Student: A lone asparagine sits in a loop between the helices of this site, on a MerR family transcriptional regulator from Arachidicoccus.

The target sequence is: MEANNNNSIETIPVTNLCIHYKIETAFFERLESFGLINLIHQDQTPAIAVESIKEIERWIHLHYDLNINMEGLDAIAHILRRMELLQSELAKAKSRLRSMEGL

The starting minibinder is: SESASAFLAALKRILAKLLQYLRNSSASGGGPSSDLRSYAAYIARYIAMFIAIEEAILENEEEEDDDDDDD

Folding the sequences together gives this model.
Amino acid sequence: MEANNNNSIETIPVTNLCIHYKIETAFFERLESFGLINLIHQDQTPAIAVESIKEIERWIHLHYDLNINMEGLDAIAHILRRMELLQSELAKAKSRLRSMEGL
Amino acid sequence: SESASAFLAALKRILAKLLQYLRNSSASGGGPSSDLRSYAAYIARYIAMFIAIEEAILENEEEEDDDDDDD
């Protein structure tokens, strides 16, 4: 069904973001090295998934507008991941309590 | 531990930048900066909460590290 498209995942070249935001491709390579984004290396050019654009724009603005360095972006990512884990553990605990009350 | 203290210090610096942005940015305008402002507030809330939790944990760890049973 998707064989008629050259891309099974909608992507845009990183250079489009570089031109729009007036930033260097090295920024995206650094984000990738920290594990903050996933670059798609097709046709010898890096690209990003269209669904990731909002997240990547948030990284751009945090870095360039709020002056948070790459180590700071990594720390933010760590906190957000840890919050997801804590919320998951809380949901598990609430589910166990509701089960016990249903008796 | 020293690595938990260094991380905490980094979070405090990030929080300061987020709060400065939130104070300096006008909330009167809509548009693209309102998404960034909302996201910055979201991050700041969780960072502040984690700092409070981590400081409580560090206080407990200092007590446990100093609790040698010297009977």

How do they meet?

Tutor: The binder's first helix reaches that asparagine, Asn67, and covers the target's Leu66, Gly72, Ala75, Ile76 and Ile79. Its second helix runs from the target's Arg58 to Arg82. Every structure and shift in binding here is a prediction, with no measurement behind it.

Student: What do the binder substitutions K17S and M49L do?

Tutor: Predicted affinity falls. The binder's Lys17 lies against the target's Asn67 and hydrogen bonds to its backbone, whereas the shorter serine only grazes Leu66. Position 49 has little contact either way, so the lost loop contact is the likelier cause.

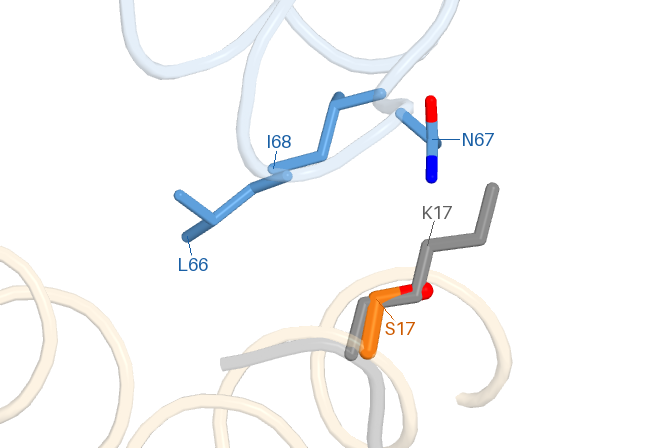
K17S beside the target's Leu66, Asn67 and Ile68, with the old side chain gray, the new one orange and target residues blue. The close-ups each come from a single predicted structure, whose polar contacts are dashed; the text goes by what most predictions agree on, which may be fewer bonds.

Student: What about K17L with E54W?

Tutor: This variant is predicted to bind much worse. Leucine's side chain cannot hydrogen bond and merely brushes the target's loop. Tryptophan gives up the salt bridge from the binder's Glu54 to the target's Arg82, with no steady replacement.

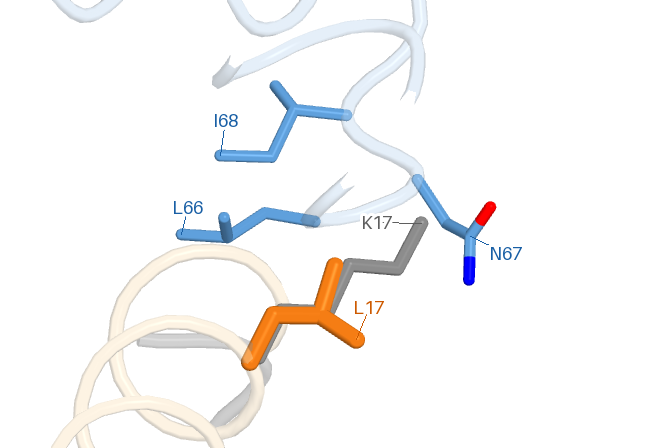
K17L near the target's Leu66, Asn67 and Ile68.

Student: And L18H with E54Q?

Tutor: The modelled interaction gets much weaker. His18 gains packing against the target's Leu66, but brings a polar ring into greasy surroundings. Neutral Gln54 loses the bridge to Arg82, while the binder's Tyr39 leaves Leu62 and its Phe50 leaves Arg82.

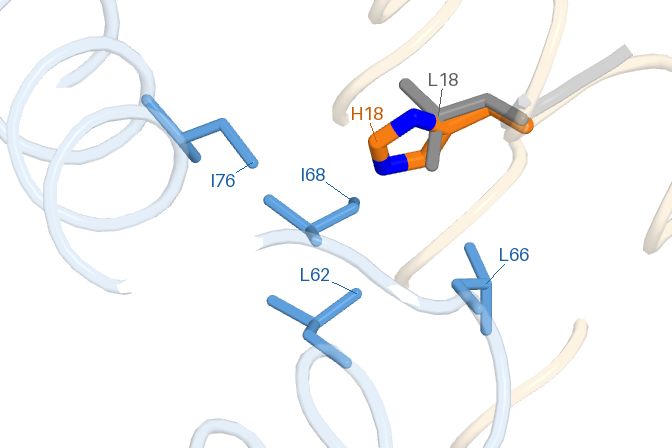
L18H among the target's Leu62, Leu66, Ile68 and Ile76.

Student: How do Y21S and Y39E fare?

Tutor: They rank far lower, with no reliable bound arrangement. In the incumbent, our best design so far, Tyr21 covers the target's Leu66, and Tyr39 its Arg58 and Leu62. Trading both rings for smaller polar groups plausibly removes too much packing.

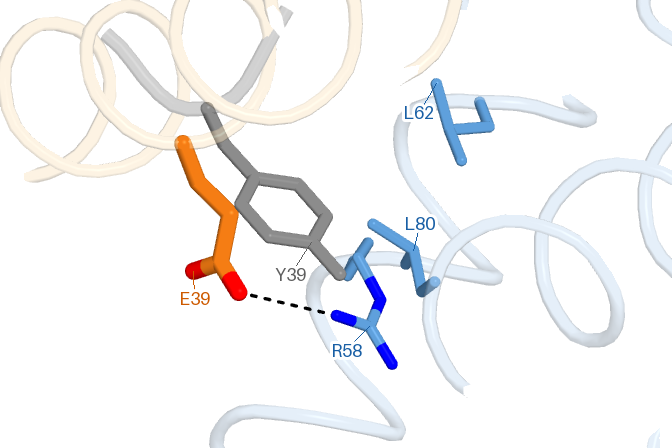
Y39E with the target's Arg58, Leu62 and Leu80.

Student: What happens with K17N and F50E?

Tutor: Predicted affinity decreases. Asn17 keeps the hydrogen bond to the target's Asn67 but not the packing. Glu50 still touches Ile79 and replaces the ring's packing on Arg82 with a salt bridge. That evidently does not offset the losses, which include the binder's Phe7 leaving Ile79 and its Tyr39 leaving Leu62.

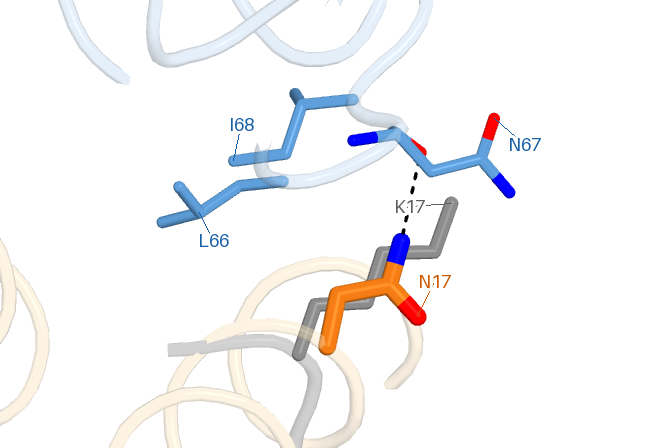
K17N alongside the target's Leu66, Asn67 and Ile68.

Student: What of L11M and L18Y?

Tutor: The variant ranks far lower, and its placement is uncertain. In the incumbent, Leu11 rests on the target's Ile79, and Leu18 skims Leu62, Leu66 and Ile68. Tyrosine may be too bulky there, though the flexible methionine could also be responsible.

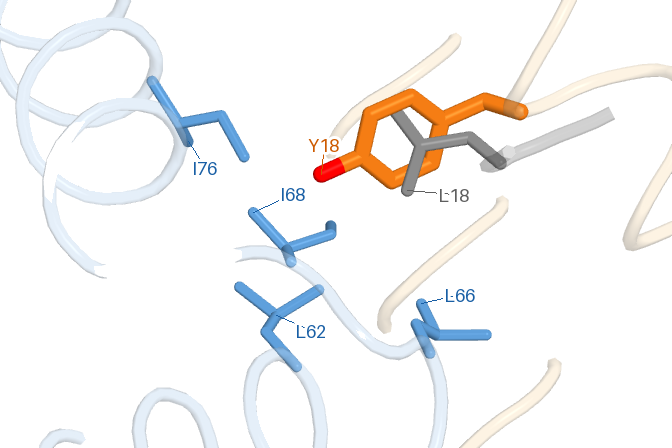
L18Y with the target's Leu62, Leu66, Ile68 and Ile76.

Student: And I14V with I53E?

Tutor: Predicted affinity rises, making this the incumbent. Val14 keeps isoleucine's contacts with the target's Gly72 and Ile76 and adds Ile68. The binder's Leu11 gains Ala75, although its Ile43 loses Leu62. A smaller side chain may let the helix settle closer over the glycine. Position 53 has no steady contact before or after, but an indirect contribution remains possible.

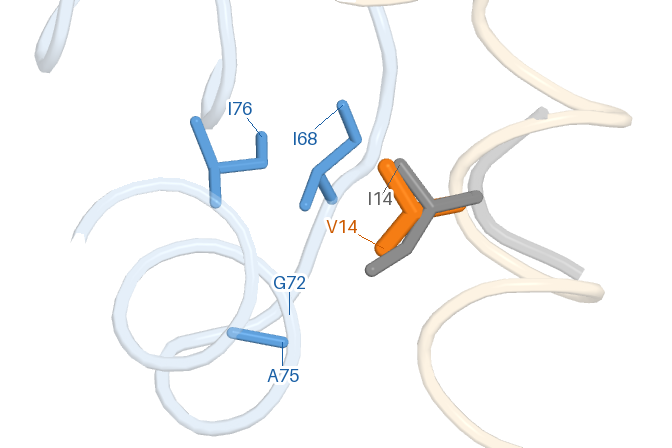
I14V facing the target's Ile68, Gly72, Ala75 and Ile76.

Student: On that background, what do K17H and F50L do?

Tutor: The modelled interaction weakens sharply. His17 retains lysine's packing on the target's Asn67 and Ile68, but hydrogen bonds to the Leu66 backbone instead. Leu50 keeps Ile79 and loses Arg82. Other contacts shuffle, with the binder's Leu11 leaving Ala75 and its Ile43 leaving Ile76, suggesting a disturbed fit.

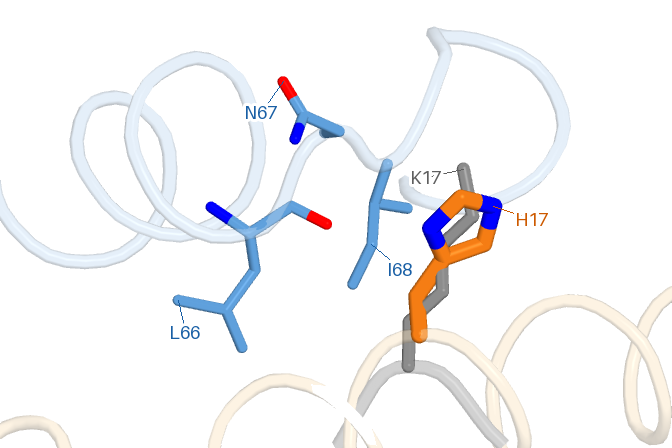
K17H next to the target's Leu66, Asn67 and Ile68.

Student: What about K17A and F50I?

Tutor: That pair is predicted to bind worse. Ala17 touches only the target's Ile68, without a hydrogen bond, and Ile50 only Ile79. Each keeps a hydrophobic neighbour while losing a polar one, Asn67 or Arg82.

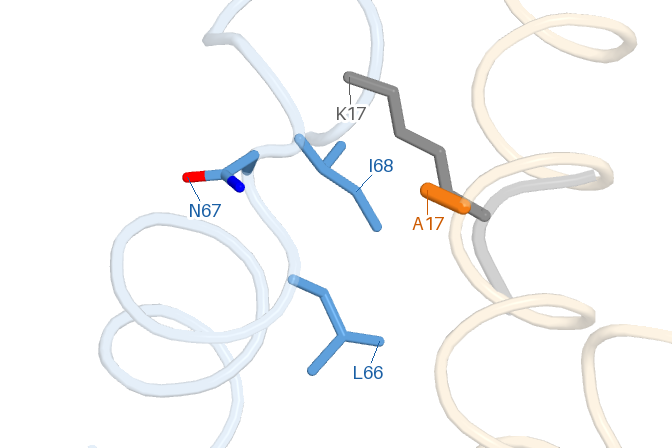
K17A by the target's Leu66, Asn67 and Ile68.

Student: And K17W with I43M?

Tutor: Predicted affinity falls steeply, and no dependable binding geometry emerges. Tryptophan may crowd the target's loop where slender lysine fits, or methionine may fail to reproduce the packing of the binder's Ile43 on Ile76.

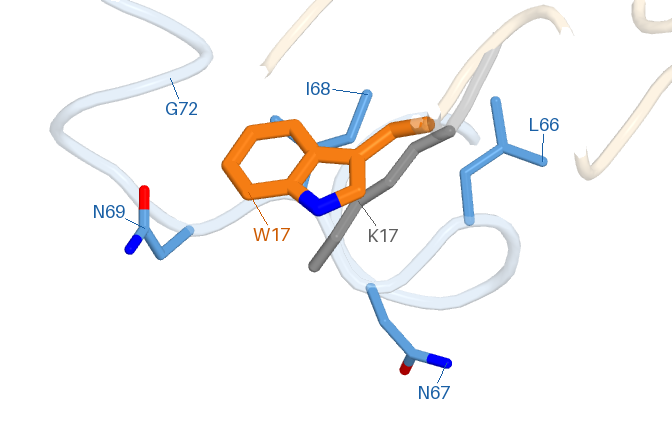
K17W with the target's Leu66, Asn67, Ile68, Asn69 and Gly72.

Student: How do L36F and Y46L compare?

Tutor: Predicted affinity increases, and both join the incumbent. Where Leu36 meets only the target's His61, Phe36 spans Arg58, His61, Leu62 and Leu66, its broad ring apparently suiting that largely nonpolar patch. Leu46 keeps tyrosine's contact with Met83 and adds Ile79, though the binder's Tyr42 loses its packing on Leu80. Either substitution could supply the gain.

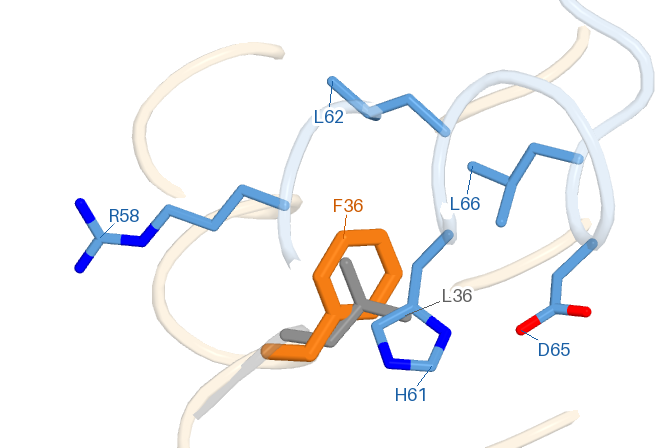
L36F facing the target's Arg58, His61, Leu62, Asp65 and Leu66.

Student: What does K17N do together with S26E?

Tutor: Predicted affinity is essentially unchanged, so the incumbent stays. Asn17 loses lysine's packing but hydrogen bonds to the target's backbone at both Leu66 and Asn67, which may compensate. Position 26 stays off the interface. This hints that F50E causes the earlier pair's decline, although the backgrounds differ.

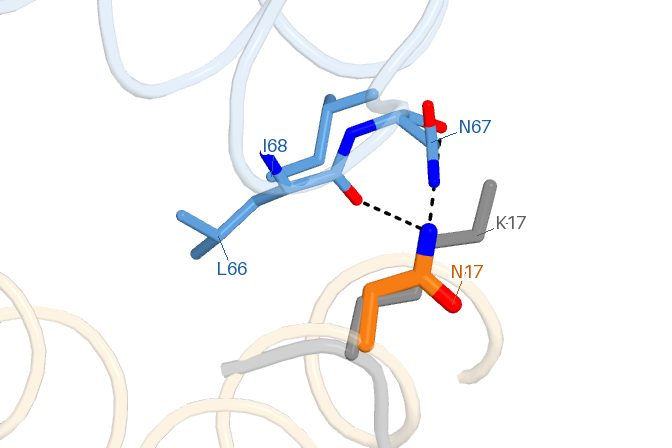
K17N at the target's Leu66, Asn67 and Ile68.

Student: And A10L with F50N?

Tutor: The variant ranks about level, and neither is kept. Leu10 retains alanine's contact with the target's Glu71 and adds Ala75, but the binder's Leu11 loses Ala75 and its Arg13 loses a salt bridge to Glu71. Asn50 still touches Ile79 and hydrogen bonds to Arg82, so a ring may not be essential there.

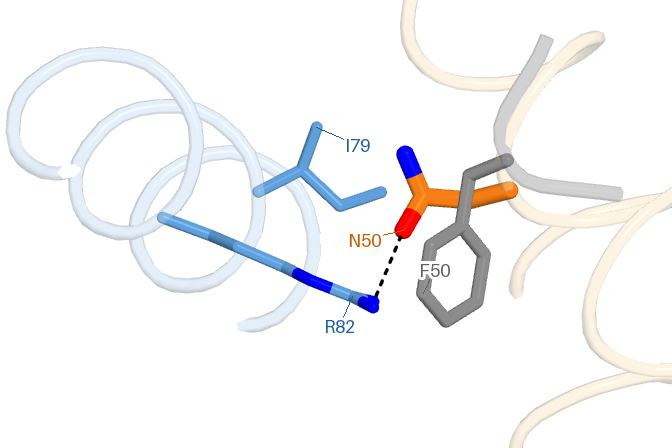
F50N beside the target's Ile79 and Arg82.

Student: What comes of K17Y and F36H?

Tutor: They are predicted to bind far worse. Tyr17 touches the target's Asn67 but loses the hydrogen bond and Ile68, which the binder's Leu18 picks up. His36, smaller and more polar than phenylalanine, holds only His61. Both losses plausibly matter.

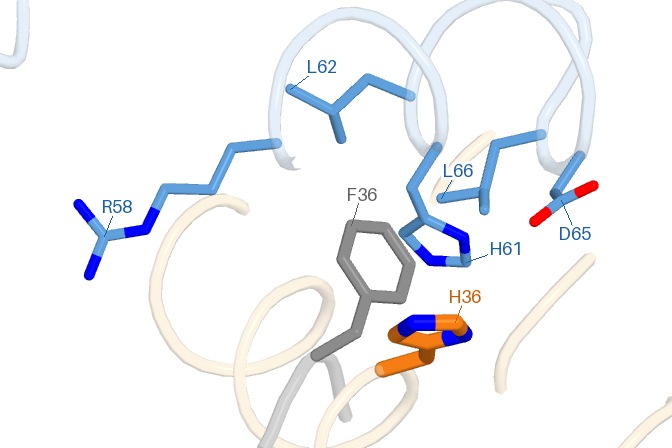
F36H with the target's Arg58, His61, Leu62, Asp65 and Leu66.

Student: What about A10Y and Y21W?

Tutor: The modelled interaction gets weaker. Tyr10 keeps the target's Glu71, adds Gly72 and hydrogen bonds to Asn69, while Trp21 covers Leu66 as tyrosine does. However, the binder's Phe7 loses Ile79, its Val14 loses Ile68 and its Arg13 loses the bridge to Glu71. The added bulk may displace the first helix.

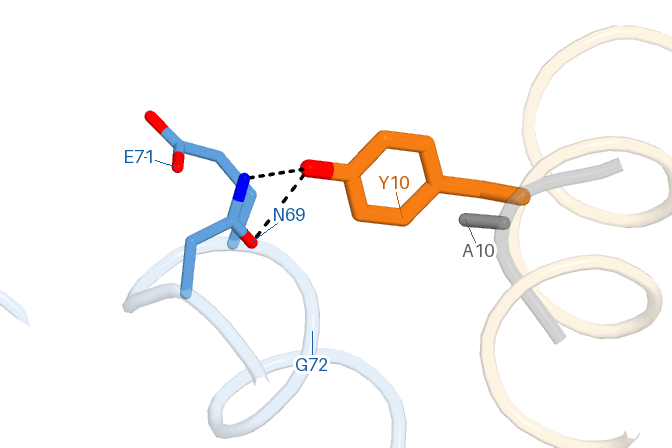
A10Y near the target's Asn69, Glu71 and Gly72.

Student: And D35N with Y42W?

Tutor: Predicted affinity decreases greatly, with no trustworthy placement of the binder. Asparagine lacks the charge with which the incumbent's Asp35 pairs with the target's Lys54. Tyr42 only grazes the target's Leu80 and Met83, and tryptophan might not fit there. Their effects cannot be separated.

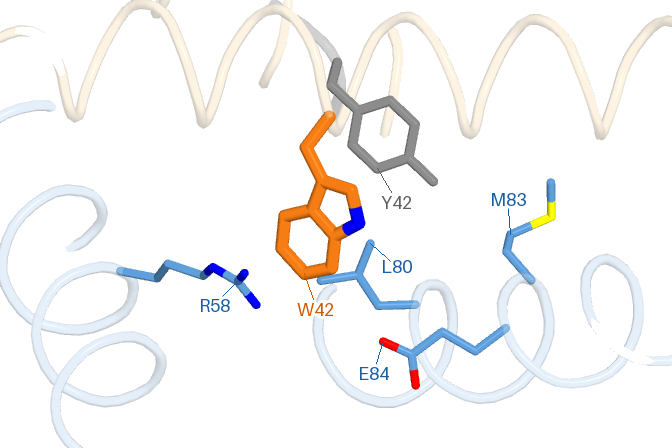
Y42W with the target's Arg58, Leu80, Met83 and Glu84.

Student: Which design stands highest overall?

Tutor: The one carrying I14V, I53E, L36F and Y46L. It ranks above the start, and its interface is predicted with confidence.

Its sequence is: SESASAFLAALKRVLAKLLQYLRNSSASGGGPSSDFRSYAAYIARLIAMFIAEEEAILENEEEEDDDDDDD

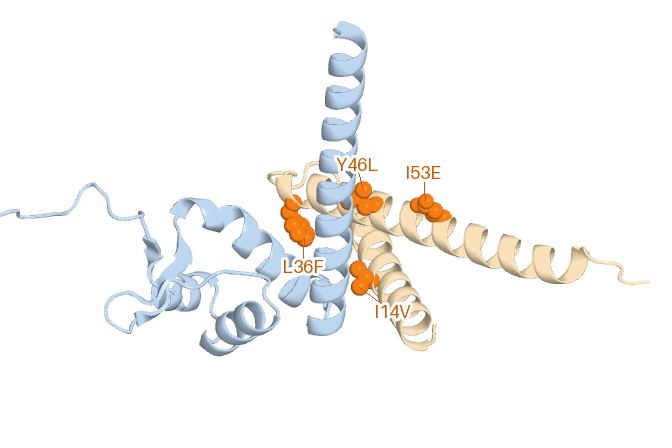
The final complex, with the target pale blue, the binder pale orange and side chains that differ from the start as orange spheres.

Student: So what does this target want from a binder?

Tutor: The predictions favor hydrophobic coverage with polar contacts at its edges. On the binder's first helix, Phe7 and Leu11 cover the target's Ala75 and Ile79, compact Val14 fits over Gly72, and Leu18 and Tyr21 meet Leu66. On the second, Phe36 spreads from the target's Arg58 to Leu66, Tyr39 rests on Arg58, and aliphatic Ile43 and Leu46 cover Ile76, Ile79, Leu80 and Met83.

Binder position 17 does best with a donor to the target's Asn67 backbone, lysine or asparagine. Position 50 does best touching both Ile79 and Arg82, as phenylalanine or asparagine. The binder's Arg13 and Asp35 supply opposite charges to the target's Glu71 and Lys54.

The predictions disfavor rings or short side chains that miss the loop at binder position 17, rings at 18, histidine at 36, glutamate or branched aliphatics at 50, and stripping the tyrosines at 21 and 39. Since every variant pairs two substitutions, each preference is an inference.